The target is the probable dual-specificity RNA methyltransferase RlmN from Slackia. The site addressed here consists mostly of loops, beside a short stretch of helix.

Target sequence: MRPYKELSLAEAATAIKELDLPAFRARQIAQWVYGKGAASYDEMTNLSRSLRERLAVELPLYTPRIVDRQISQDGTRKYIVAFHDGASTEMVAMPYGNRLTVCFSTQVGCAMQCSFCATGKEGFTRNLVPGEMVDQIILAEKDMGTRVSNVVSMGQGEPLLNLENLSAALEILNDPAYRGIGARHIVVSTCGIVQGIRAFADIGEQYVLAVSLHSAIQETRDMIMPRVANQPIDALIEAIQEYDRKTHRRVTFEYVLIQGMNDDRRHIDALIDICRRTHSNVNLIELNEIEESPFRPSGRKVSLEFVKRLKSAGIEASIRDSRGSDIAGACGQLKNERARLCSDT

Starting minibinder, 88 residues: MSEVEKLYEKLLKYIKKYGFVNLKFVKEFYEDFEKAGVKDPKAKDLYFQLMYIVVQAVKFELGSKNEEAKKLRKKFLKEFREYKKKRR

The two are predicted to dock like this:
């Protein structure tokens, strides 16, 4: 018996058919779960009691819960979400005026089962299933009292290593019948998994793809992003070119500026070269300084010079807002999957 | 500077080949750097950046509660704080 939230919409429709139920029940249940945020079959009052009891046995419905919440002064909320199997993950909700952005997780990173890892399992992660990704958005909406308008996959996990589940979740998030988030407001942020980008090109023509580049020089990138050292920049460029050919969409390169590491003329010239060889724009990130980290921000003057040089070369560039909420979202991606420059705890 | 660059290349080679570092490699790396006797301030800046990357990698691979990872992090922070005082 597979839990309901493990299924794509198509798989859920098949499961309903195999239970000898009319096809419209699949849409009906999906509307309750993903449209209305129902936590159990008992809330689905247009289904008979016997049907609700049968579904609870045949297609168990699990609802995660918020087990920790931190609220910053700028209204950003950071959550720990616990799933039915005891795994947990982080999620961040960031309000900006009448817009609400959720930074959601696609894998369970270092779950509290690190005590399990004492038995010899190192760095175990599991993929989040489609409903577990969507639930993060639903939980944030319920807690904030505001509809989520934008999502970004910058929480725990590498989204392109969980592409099948991600694609199923994005379909639900995008569908006007359920969450209705416009495709241009759905950002998939990857650390640069080459084969994952190729596969993503075949699925999401409207979704935004962002790539954590952080240096256009191979040896520098290998040092600051060691877990993707087997994903060479040249292969990444080829995959981005293929993505452009298939989807006619540009990629956003994310680039954190680090004093004395990736902020010299050699690096900006290499970045300009990569951007000229791809259909792309640049989102610059100013590093937050912390006491325990030996990495220092390049400073606003350097950030503005990078923007100026990129724009002079015809490349769209902007500096990401570095408020505490922005750093939680960006650092979330930088902290959780790799030995990273940003401070983490 | 060429001494620290050799250490950088050693670290990079191991990360590319294995995708992680372990405590044995970290101990050897640390010993190699101390033997090199780096005095140049820019070389020391790079050293602390490299050691931070290594410390974070060990924390990621072994978990933040691992006692050897905690010991390594404590040693790093003590040395880095002393370095920061002198650098000012």

All structures and binding effects described here are computed, and none is measured. Each trial makes replacements in the baseline, the best design up to that point. Residues numbered above 100 belong to the target, and all others to the binder.

Problem 1. How do Y8F in helix 1 and K84H in helix 4 affect the starting design?

Solution. Predicted binding is greatly reduced, so the baseline stays. Y8 rests on target M223 and hydrogen-bonds to the E219 backbone, while K84 bonds to the E291 backbone. Phenylalanine lacks the hydroxyl and histidine has less reach than lysine, so both bonds may be lost, though the variant has no reliable pose to confirm this.

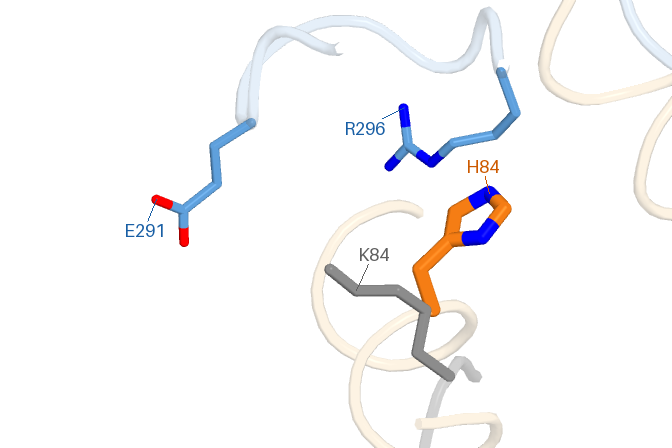
K84H near target E291 and R296, with the old side chain gray, the new one orange and target residues blue. Dashes in these pictures mark polar contacts in a single prediction; the text goes by what most predictions agree on, which may be fewer bonds.

Problem 2. What happens when K84H is paired with R73K, also in helix 4?

Solution. The pair scores below the baseline and is dropped. R73 only grazes target E292 and D344, which makes the K84 backbone bond the likelier loss. The variant's placement is uncertain, however, and neither replacement is isolated.

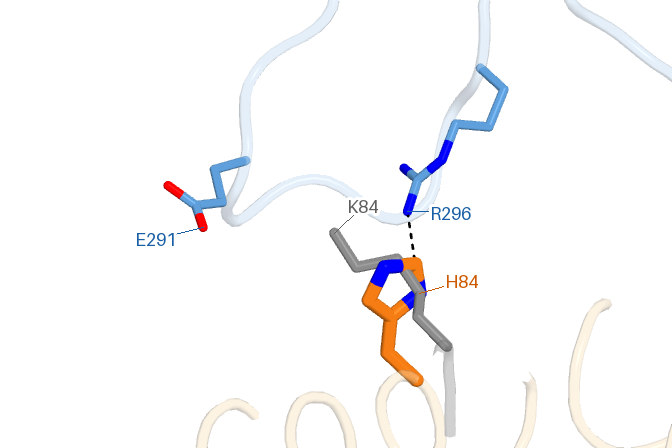
K84H beside target E291 and R296.

Problem 3. What follows from I15L in helix 1 with Q49H in helix 3?

Solution. These replacements are predicted to weaken binding sharply and are discarded. In the baseline, I15 lies against target P226, and Q49 against M261, P294 and F295. Changing side-chain shape may spoil either fit, but no dependable pose emerges.

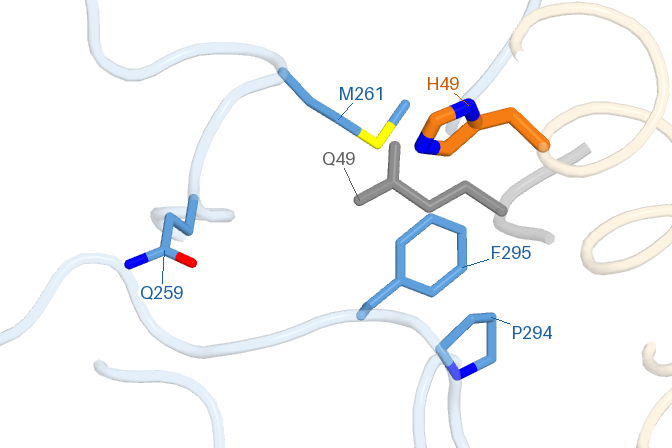
Q49H with target Q259, M261, P294 and F295.

Problem 4. How does the design fare with Q49Y and F60Q in helix 3 and L77D in helix 4?

Solution. It scores below the baseline, which stands. Besides altering Q49, the trial removes the ring that meets target R227 and E337 and the leucine that meets E292. Aspartate could repel E292, although the binder cannot be placed well enough to tell.

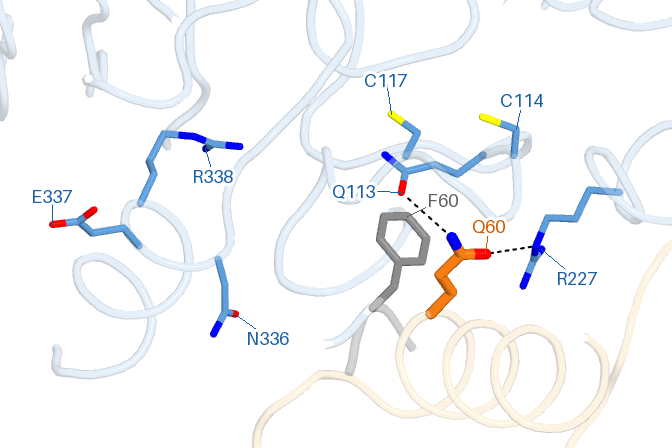
F60Q among target residues including Q113, R227 and E337.

Problem 5. What is the effect of E9K in helix 1 and A57Q in helix 3?

Solution. Predicted binding is greatly improved, and both replacements enter the baseline. Neither original residue has a steady target contact. Now the binder shifts, Q57 lies against target P226 and R227, and K9 brushes E219. Glutamine plausibly spans a gap that alanine cannot, while lysine may suit the acidic neighborhood. Their contributions cannot be separated.

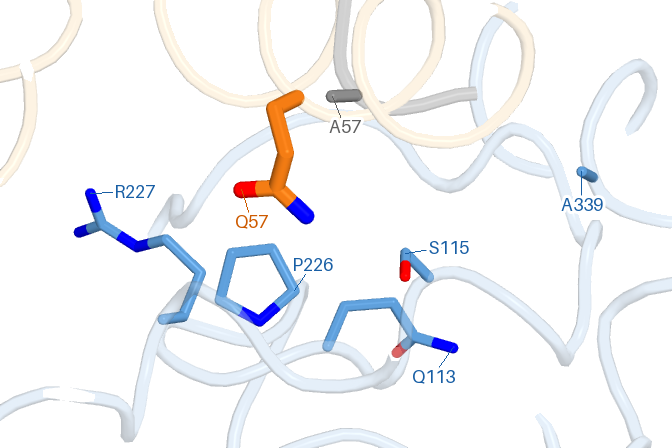
A57Q with target residues including P226 and R227.

Problem 6. What do Q49P and Q57G in helix 3 do alongside the loop replacement S64E?

Solution. The variant scores far below the baseline and is set aside. Glycine removes the side chain that meets target P226 and R227, and S64E replaces a serine bonded to E122. Proline and glycine also tend to destabilize helices, which may explain why no convincing pose is found.

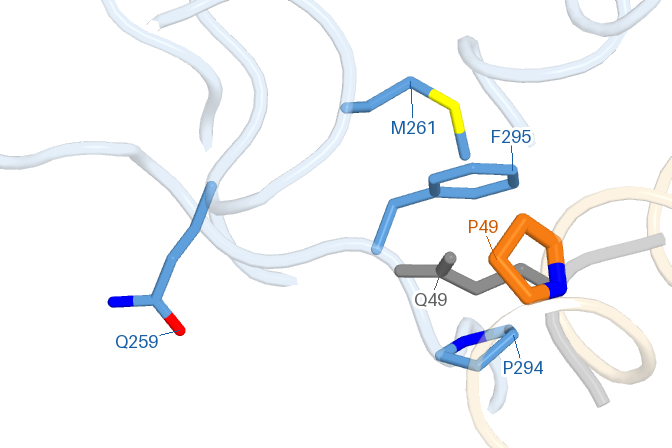
Q49P laid onto the earlier design's pose, with target Q259, M261, P294 and F295.

Problem 7. How does Q49H perform together with R73E?

Solution. Predicted binding is reduced, and neither is kept. H49 retains the glutamine's neighbors and adds a hydrogen bond to the target P294 backbone, while E73 loses a faint contact with E292, perhaps through repulsion. The binder shifts, losing Y8's bond to the M223 backbone and F76's contact with P294. These losses may outweigh the new bond.

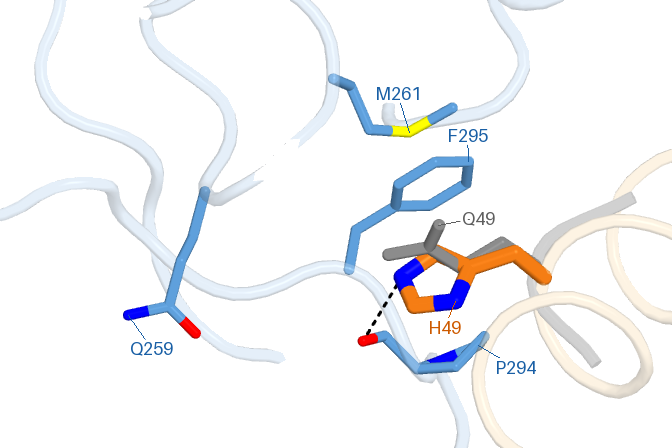
Q49H near target Q259, M261, P294 and F295.

Problem 8. What results from combining K9R, F60A and K84I?

Solution. The combination is predicted to weaken binding greatly and is dropped. In the baseline, F60 sits against target C110, A111 and G123, and K84 makes both a backbone bond and a salt bridge with E291. No reliable pose is obtained, but alanine's small size and isoleucine's lack of a charged group seem likelier causes than the conservative K9R.

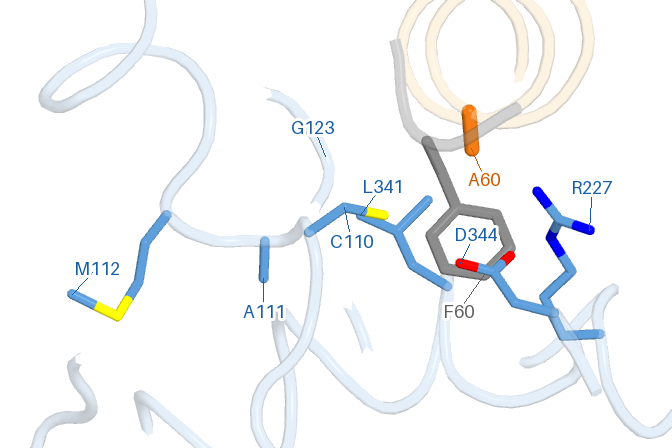
F60A with target residues including C110, A111, G123 and R227.

Problem 9. How do Q49P, Q57H and K59L, all in helix 3, compare with the baseline?

Solution. They score far below it and are discarded. K59 has no steady contact, whereas Q49 and Q57 both lie against the target. The variant's pose is unresolved. Both trials containing Q49P fare very poorly, consistent with proline disturbing this helix, though both also replace Q57.

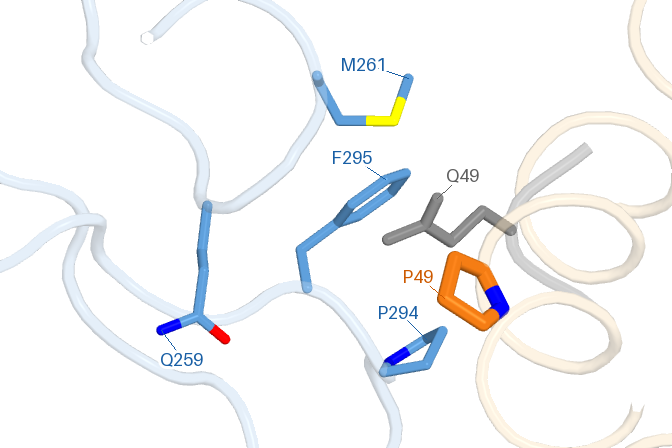
Q49P beside target Q259, M261, P294 and F295.

Problem 10. What happens with L50A in helix 3 plus S64E?

Solution. Predicted binding is reduced, so the baseline holds. A50 no longer reaches target M223, and E64 loses the serine's bond to E122. L12 picks up contact with M223, but Y8 loses its bond to that residue's backbone and Q49 leaves M261. Looser packing around these methionines is a plausible cause.

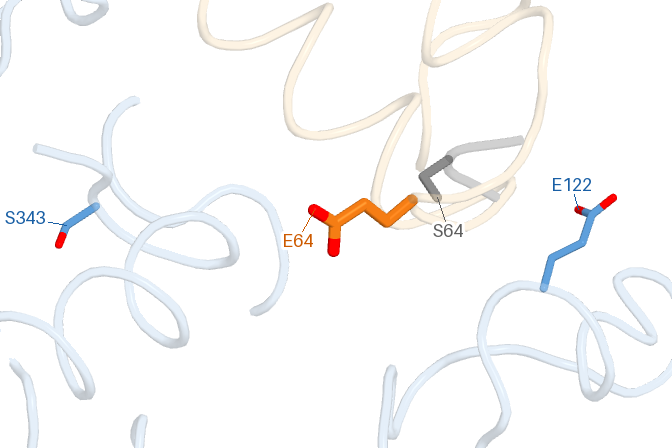
S64E near target E122 and S343.

Problem 11. What do L12K in helix 1 and E61K in helix 3 bring?

Solution. They are predicted to weaken binding severely and are not retained. E61 forms a salt bridge with target R227, which the positively charged K61 cannot make. K12 still meets D222 and adds E219, but the binder moves and K16 loses its bridge to D222. The broken charge pairs probably account for much of the decline.

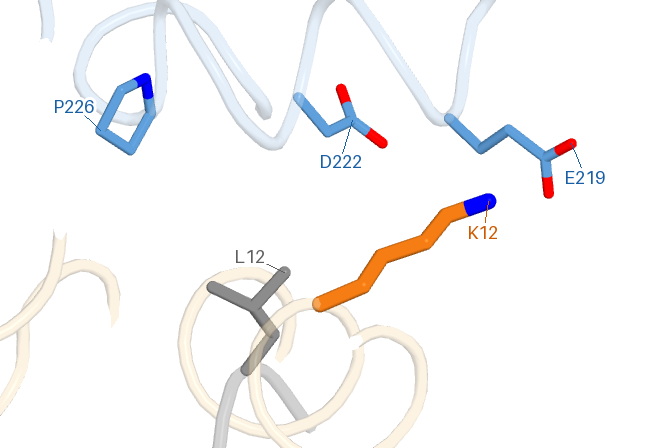
L12K with target E219, D222 and P226.

Problem 12. How does the design respond to F48L and Y52T in helix 3?

Solution. It scores far below the baseline, which stays. Y52 covers target S293, P294 and F295, while F48 just reaches P294. Aromatic rings pack well against proline, and the much smaller threonine probably leaves this loop poorly covered, although the variant yields no trustworthy pose.

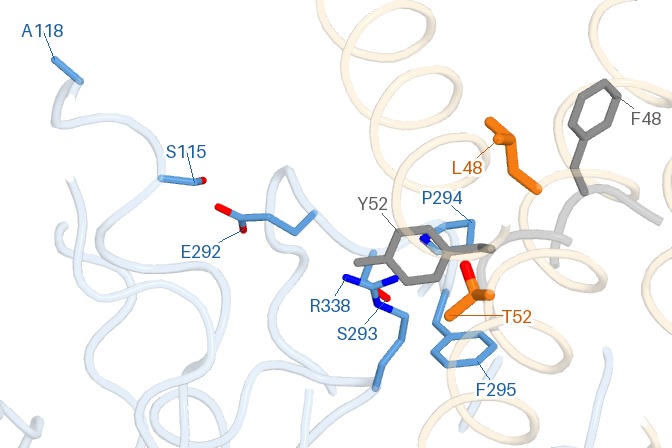
Y52T and F48L with target residues including S293, P294 and F295.

Problem 13. What is the outcome of K16R in helix 1, V26A in helix 2 and Q49K in helix 3?

Solution. The set is predicted to strengthen binding and becomes the baseline. K49 keeps contact with target M261, P294 and F295 and adds a hydrogen bond to the Q259 backbone, as suits a long carbon chain with an amine tip. R16 preserves the D222 salt bridge, and position 26 has no steady contact before or after. As the binder shifts, L11 meets M223 and L12 meets E219 and M223, while Y8's bond and L50's contact with M223 disappear. The gain belongs to the set as a whole.

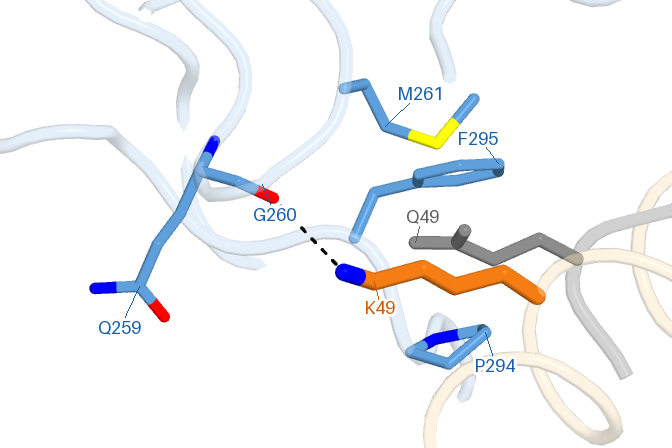
Q49K with target Q259, G260, M261, P294 and F295.

Problem 14. What follows from F60M in helix 3 and F80M in helix 4?

Solution. Predicted binding is reduced, and both phenylalanines stay. The methionines keep the same target partners, R227 for position 60 and E292, S293 and P294 for position 80. K84 gains a bond to the S293 backbone, while F76 leaves P294. These contacts do not clearly explain the decline, though a rigid ring may fit better than a flexible chain.

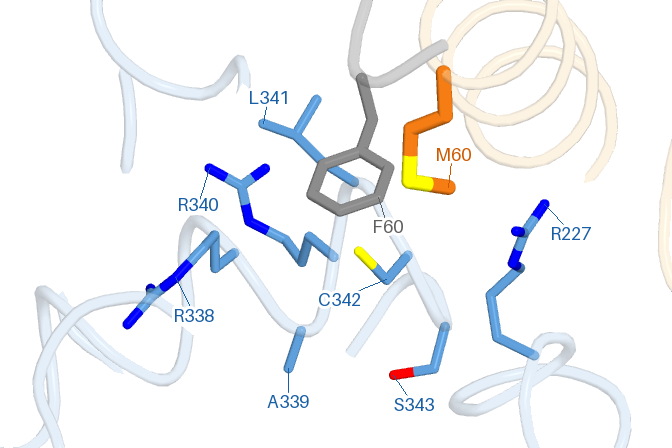
F60M near target R227 and the stretch from R338 to S343.

Problem 15. How do L46M in helix 3 and E79K in helix 4 fare?

Solution. They score above the baseline and are carried forward. M46 reaches target M261, where leucine has no steady contact, plausibly because methionine is longer. Position 79 makes no steady contact in either form, but R81 gains a salt bridge with E292, so an indirect contribution from E79K is possible.

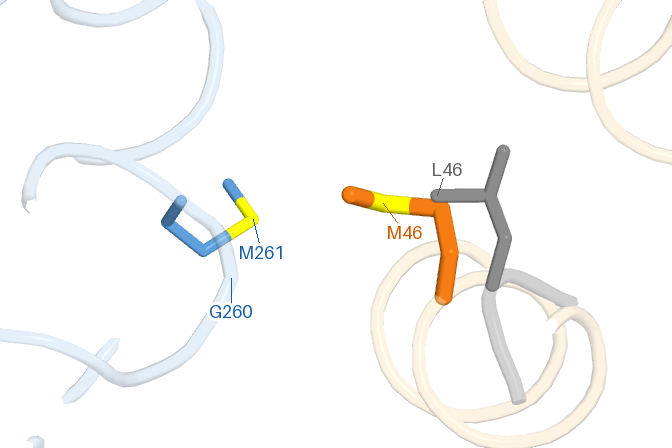
L46M beside target G260 and M261.

Problem 16. What is the effect of S64E combined with F80L?

Solution. Predicted binding is essentially unchanged, and the baseline is retained. E64 rests against target E122, which serine now only grazes, and L80 keeps the contacts with E292, S293 and P294. K84 gains backbone bonds to I290 and S293, perhaps offsetting F76's lost contact with P294.

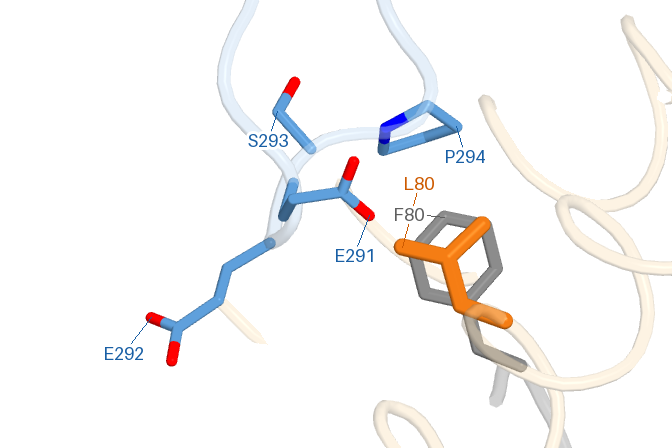
F80L with target E291, E292, S293 and P294.

The best design overall comes from trial 15. It carries E9K, K16R, V26A, L46M, Q49K, A57Q and E79K, scores far above the start and has a confidently predicted interface.

Final sequence: MSEVEKLYKKLLKYIRKYGFVNLKFAKEFYEDFEKAGVKDPKAKDMYFKLMYIVVQQVKFELGSKNEEAKKLRKKFLKKFREYKKKRR

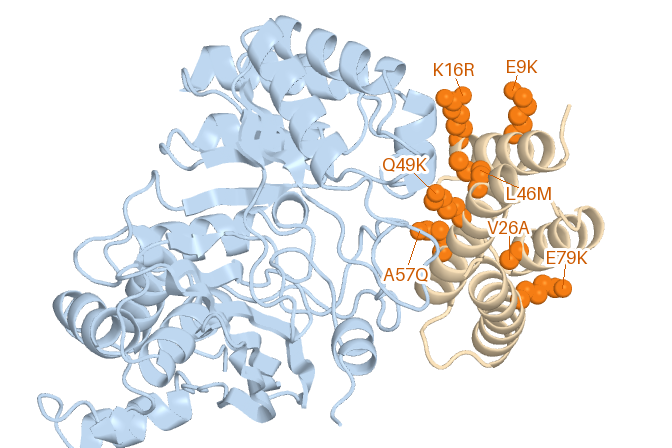
The final complex, with the target pale blue, the binder pale orange and side chains that differ from the start as orange spheres.

The predictions favor a binder that covers two patches, although every trial combines replacements, so single-position preferences are inferences. Around target M223 and P226, they favor nonpolar packing from Y8, L11, L12, I15 and I53. Polar partners border this patch: a positive residue at 16 for D222, a negative one at 61 for R227, and Q57, which lies on P226 and hydrogen-bonds to R227. An aromatic F60 also rests against R227.

Around target M261, P294 and F295, the predictions favor the rings of F48, Y52 and F76, with long side chains at 46 and 49, here methionine and lysine. Position 80 suits a bulky nonpolar residue, with leucine apparently tolerated in place of phenylalanine. At the edge, R81 pairs with E292 and K84 bonds to the E291 backbone.

The predictions argue against proline or glycine in helix 3, shrinking Y52 or F60, reversing the charge at 61 and replacing K84 with a shorter side chain.